# Shaping a minibinder for a RelE/StbE family toxin

A glutamate sits amid the helical binding site of a RelE/StbE family addiction module toxin from Coriobacteriia. Its side chain offers a binder both a charged tip to pair with and a short hydrocarbon stem to lean on.

Target sequence: MACRVKIQPTASKELEGIVAYLSSFGPNTAASFLDEWENALERLREESIIHRLSRFDILARLGYCTILIKGYIALYFIEDGDVIIAHLFHQSQDYANIVLNGI

Starting minibinder, 92 residues: SKLEREIKENKKSVEIYKRLIRFNENAVEDHKADIKLLAAMGPGASVPGLDADESKELIKIHKRIIALHKKEIKKLKKEIKKLKKELAKEEA

This is the structural model for those sequences.
């Protein structure tokens, strides 16, 4: 495989929190999300994928791309040909401000 | 039948809870590895986004979630057993 997807610790913690939250609504909700998460990872490994910059100018200038996963947005960037997933937020969150104000 | 569908659905839920347990178990192992990494790096070293105390707290949270899911599996297995007995009566 030529393209690798790496998940930063921040994104891993956010994924864990989302799975825990969705599990509170029942196991099927959490499992359905995990299926779509895994599908998104496979799409990101594909050479033909079109990387879409964030619609927020400040995040786009920092190099952030986005992919939608069942109402959640993964923020990622490309480093040495690898996809690096840095954040995972619900699309209703003010994630541009969260990224700018946090580490 | 209705009973057969309920049994099948409960069995599916058991397998999904097992998958969620495995997800949380993997998270526990990852946090344990992070704690070991930080300890091996010695005083004054840091990794962005990693904190040993936070990792220890996350392990506790994941273990609590595992225990809750195991309790749900136990309930579902009891219900499956009850439904199988009722199905046997209907087919008799």

None of these binders has been made or tested, and all structures and binding effects are predictions.

The glutamate is target E16, initially surrounded by binder F23, A27 and H31 of helix 1 and H62 of helix 2. To one side, the binder's loop and helix 2 meet target P9 and K13. To the other, helix 1 covers target P27 and reaches target D35 and E38. Each step mutates the parent sequence, meaning the best design so far, and is judged against it.

## Step 1: I35V

Here I35V is examined, and predicted binding is greatly diminished. Binder I35, in helix 1, has no lasting contact with the target, yet the variant cannot be placed reliably. Removing a methyl group may loosen the binder's own packing, but the contacts offer no explanation. I35 stays.

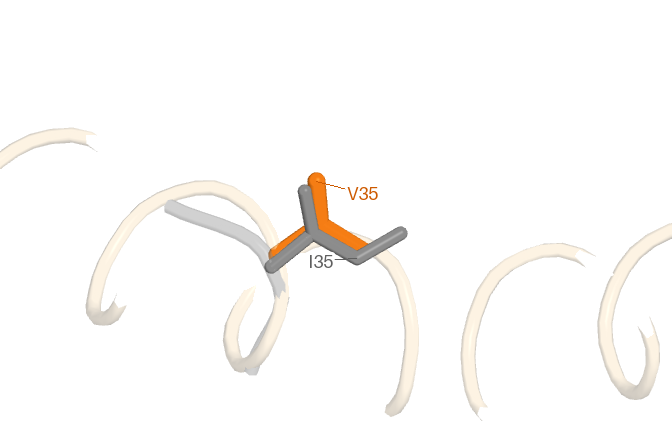
I35V is overlaid on the parent's pose with the old side chain gray and the new one orange; target residues, blue in other close-ups, are too distant to appear. Only one of the repeated predictions is pictured each time, with dashes for its possible hydrogen bonds; the text counts only contacts that most of the models share.

## Step 2: E15R+D53E

As for E15R+D53E, this variant is predicted to bind far more tightly. Neither binder position 15 in helix 1 nor 53 in helix 2 steadily touches the target, before or after. Altered helix stability or long-range electrostatics could be responsible, and neither mutation can be credited alone. Both enter the parent sequence.

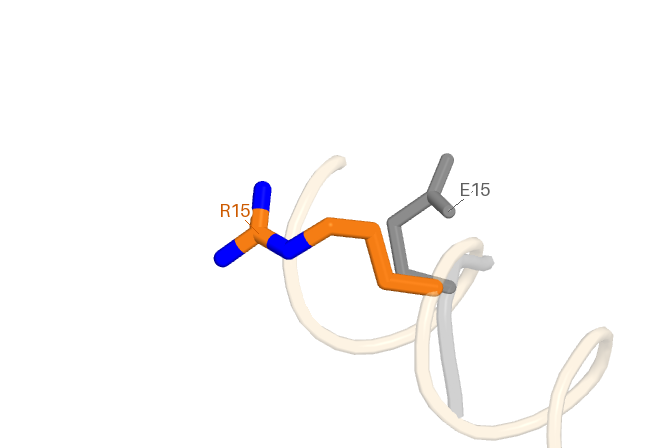
E15R is shown, with no target residue near enough to draw.

## Step 3: L58Q

With L58Q in place, modelled engagement of the target is far worse. Binder L58, in helix 2, rests against target K13, whereas glutamine only grazes target E16, and the binder shifts position. Leucine probably suits the hydrocarbon stretch of the lysine better than a polar amide does. L58 is retained.

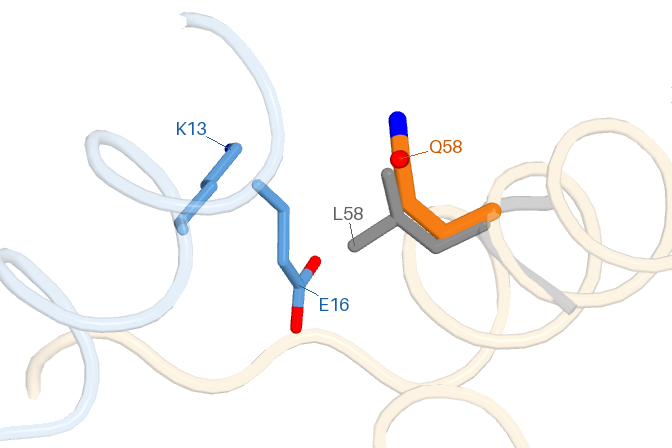
L58Q is shown with target K13 and E16.

## Step 4: G49W

With G49W, the binder is expected to bind less avidly. This loop position keeps its backbone hydrogen bond to target K13, and the new ring lies against target P9, but binder L50 loses its own contact there. Tryptophan seems to displace a useful neighbour, and it is not kept.

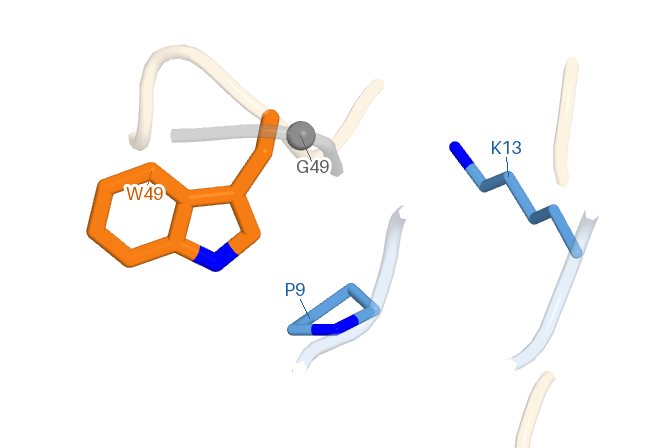
G49W appears beside target P9 and K13.

## Step 5: Y17M+H31R

Here the helix 1 pair Y17M+H31R is examined, and computed binding falls sharply. Methionine touches target P27, as tyrosine does. Arginine lies along target K13 and replaces histidine's hydrogen bond to target E16 with a salt bridge. Elsewhere, binder I65 settles against target A20, binder L50 leaves target P9, and binder D30 comes close to the similarly charged target E16.

Repulsion and lost packing may outweigh the gains, though the two mutations' effects cannot be separated. Both are dropped.

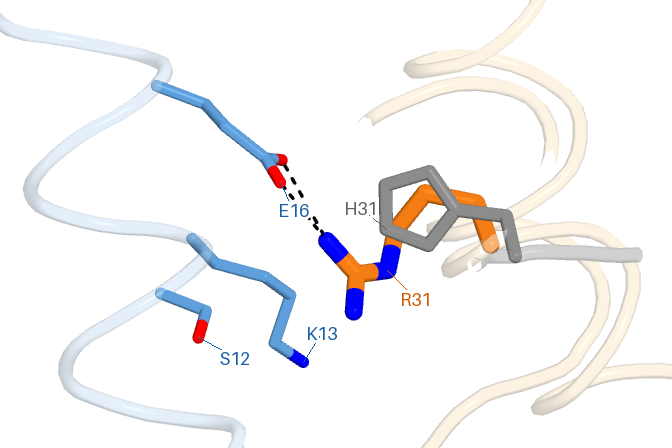
H31R is shown with target S12, K13 and E16.

## Step 6: H62S

In the case of H62S, predicted binding is about equal to that of the parent sequence. Binder H62, in helix 2, both leans on target E16 and hydrogen bonds to it, while the shorter serine makes no steady contact. These interactions appear dispensable, but without a gain the parent sequence keeps H62.

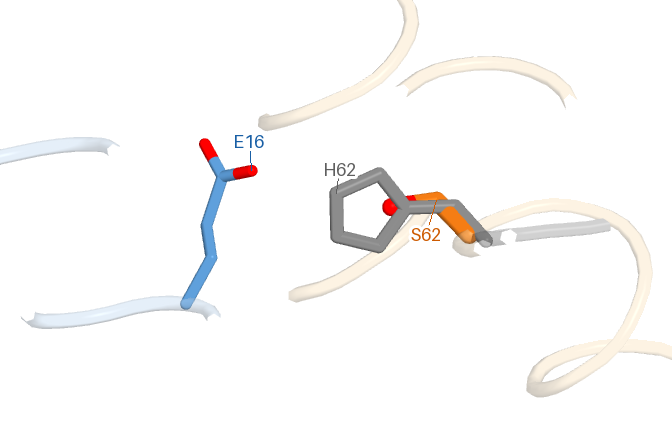
H62S appears with target E16.

## Step 7: H31W

With H31W in place, the target is predicted to be engaged far more poorly. Binder H31 hydrogen bonds to target E16, whereas the variant has no dependable bound arrangement. The larger indole may be unable to reproduce histidine's geometry. H31 stays.

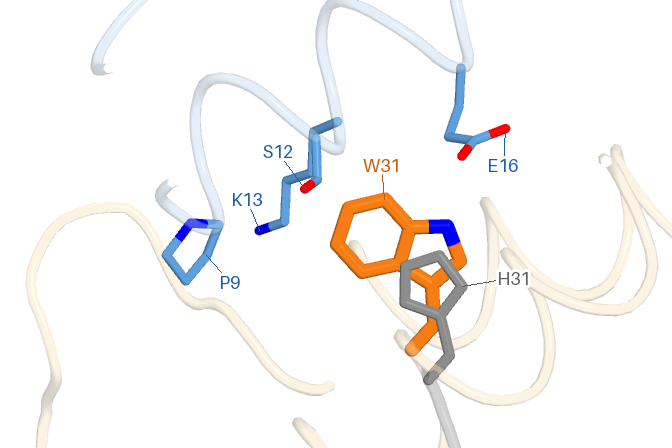
H31W is shown with target P9, S12, K13 and E16.

## Step 8: L20F

With L20F, the binder is expected to hold the target much less avidly. Binder L20, in helix 1, nestles against target P27 and A30, but with phenylalanine the binder's placement becomes uncertain. Both side chains are hydrophobic, so size or shape is the likely difficulty. The mutation is discarded.

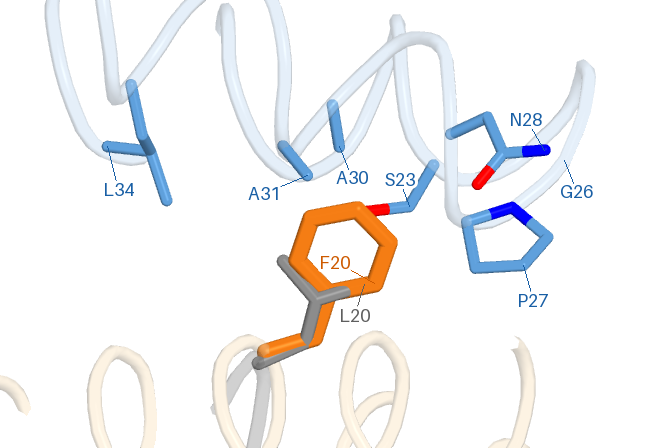
L20F is overlaid on the parent's pose, with target S23, G26, P27, N28, A30, A31 and L34.

## Step 9: D30R+P48V

Here D30R+P48V is examined, and predicted binding is enhanced. Binder D30, in helix 1, has no steady partner on the target, whereas arginine forms a salt bridge with target E16. Loop position 48 only brushes target P9 as either proline or valine. The new charge pair is the plausible cause, although D30R is not tried alone. Both mutations join the parent sequence.

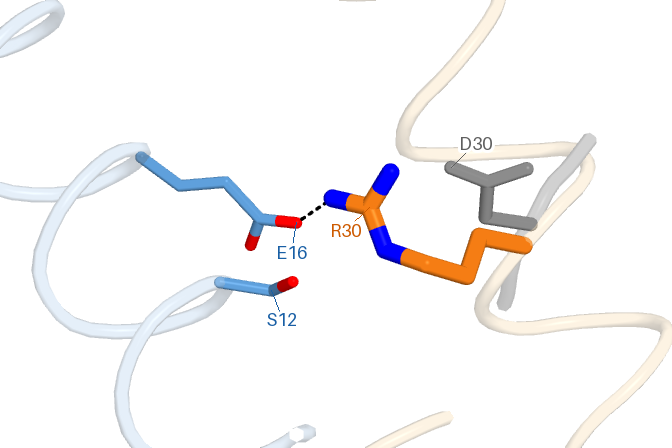
D30R is shown with target S12 and E16.

## Step 10: I65Y

As for I65Y, modelled binding roughly matches that of the parent sequence. In binder helix 2, isoleucine scarcely reaches target A20, while tyrosine sits against it. Covering this small side chain apparently adds little, and I65 remains.

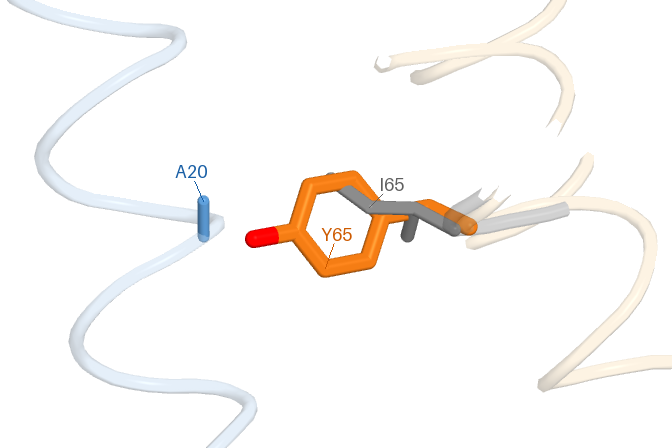
I65Y appears beside target A20.

## Step 11: L20I

With L20I in place, computed engagement is far worse. Leucine's fit against target P27 and A30 gives way to a poorly defined complex. Isoleucine is the same size but branches nearer the backbone, which suggests that shape matters here as well as bulk. Binder L20 is kept.

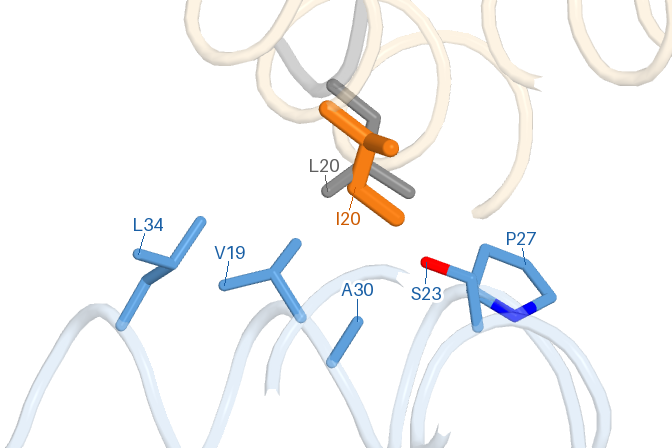
L20I is overlaid on the parent's pose, with target V19, S23, P27, A30 and L34.

## Step 12: L20Y+H31K

With L20Y+H31K, the binder is expected to bind far less avidly. The pair replaces both the leucine against target P27 and A30 and the histidine bonded to target E16, and no convincing complex emerges. Earlier steps show each position to be sensitive, so either mutation could be responsible. Neither is carried forward.

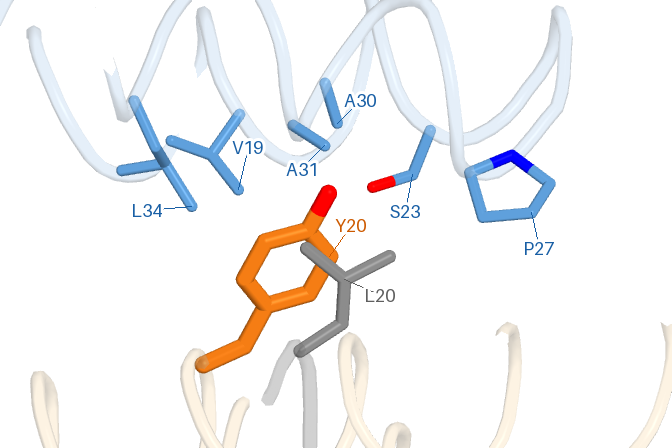
L20Y is shown with target V19, S23, P27, A30, A31 and L34.

## Step 13: V48L+L58Q

Here V48L+L58Q is examined, and modelled binding is greatly reduced. Binder position 48 loses its faint touch on target P9, and position 58 again trades packing against target K13 for a glancing contact with target E16. Binder G49 also loses its backbone hydrogen bond to target K13, and binder I16 parts from target N28. Given step 3, L58Q may suffice to explain the decline. The parent sequence is unchanged.

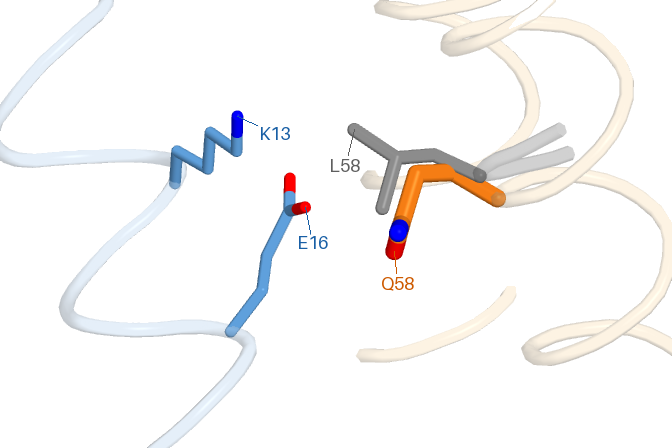
L58Q appears with target K13 and E16.

## Step 14: A27N+R30Q

For A27N+R30Q, the prediction is much looser binding. In binder helix 1, asparagine rests on target E16 as alanine does, but neutral glutamine cannot keep arginine's salt bridge. New packing of binder E54 against target K13 does not compensate. The lost charge pair, crowding at position 27, or both may be to blame. Neither mutation is kept.

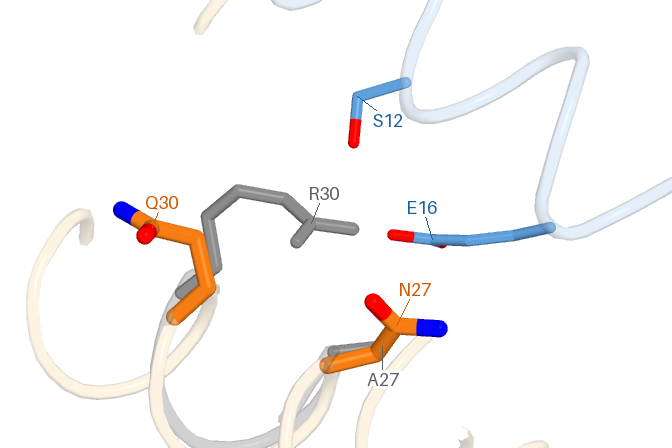
A27N+R30Q is shown with target S12 and E16.

## Step 15: N24L+R30Y

With N24L+R30Y in place, predicted engagement is far poorer. Binder N24, in helix 1, makes no lasting target contact, while tyrosine at position 30 removes the charge that pairs with target E16. That loss may contribute, but the complex is too uncertain to interpret. The parent sequence stands.

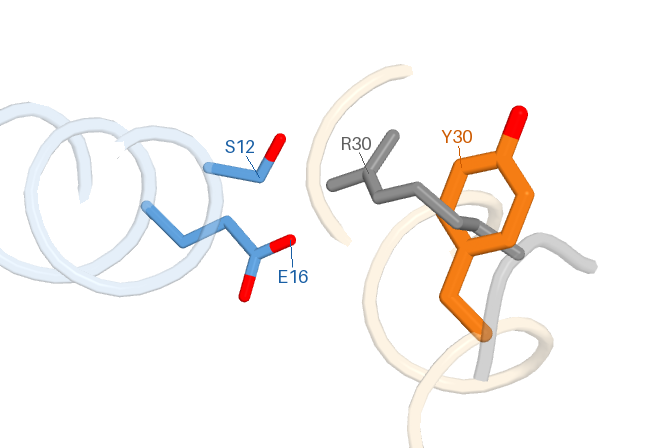
R30Y appears with target S12 and E16.

## Step 16: A27K+G49V

With A27K+G49V, much less avid binding is expected. Binder A27 lies against target E16 and binder G49 makes a backbone hydrogen bond to target K13, whereas the variant finds no reliable placement. Lysine may be too long despite its complementary charge, or valine may restrict the loop. Both are set aside.

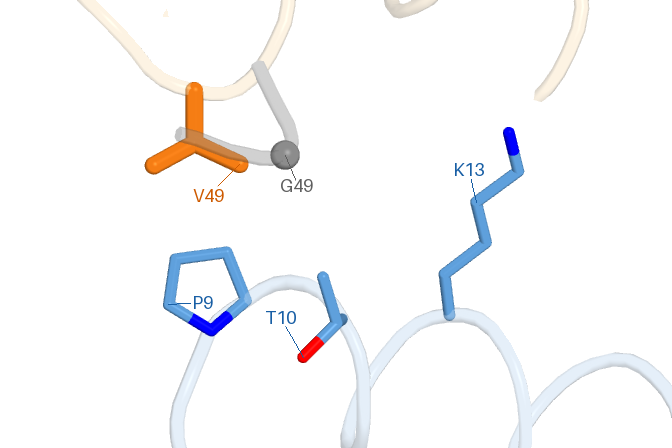
G49V is shown with target P9, T10 and K13.

## Step 17: I16N

Here I16N is examined, and computed binding is enhanced. Binder I16, in helix 1, lies against target P27, N28 and A31. Asparagine preserves the packing on target P27 and A31 and forms a hydrogen bond to target N28, while binder R19 gains one to the backbone of target A31. An amide probably suits this partly polar patch better than a hydrocarbon does. I16N enters the parent sequence.

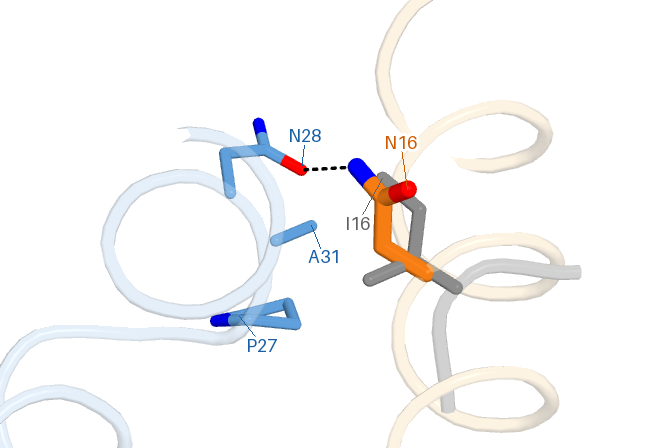
I16N is shown with target P27, N28 and A31.

## What the target wants from a binder

The best design overall carries E15R+I16N+D30R+P48V+D53E. It is predicted to bind far better than the start, through a confidently modelled interface.

Final sequence: SKLEREIKENKKSVRNYKRLIRFNENAVERHKADIKLLAAMGPGASVVGLDAEESKELIKIHKRIIALHKKEIKKLKKEIKKLKKELAKEEA

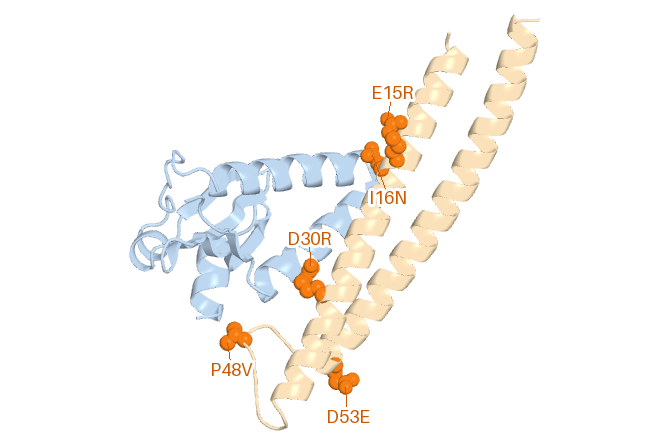
The final complex shows the target in pale blue and the binder in pale orange, with side chains that differ from the start as orange spheres.

Around target E16, the predictions favor a binder with positively charged R30, hydrogen-bonding H31 and small A27, although positions 27 and 30 are varied only alongside other mutations. Near target P27, they favor the particular shape of binder L20 and the amide of binder N16. At target K13, they favor nonpolar binder L58 and a glycine at loop position 49.

The modelled interface also includes aromatic binder F23 against target L15, E16, V19 and L34, binder Y17 on target P27, and binder L50 on target P9. Salt bridges join binder R19 to target D35 and E38, and binder E54 to target K13. No step isolates these contributions.

Binder positions 62 and 65 tolerate the substitutions tried, while away from the interface the predictions prefer I35 and the pairing of R15 with E53. They disfavor aromatic or β-branched residues at binder position 20, long or bulky replacements for H31, glutamine at 58, added bulk at 27 or 49, and loss of the positive charge at 30.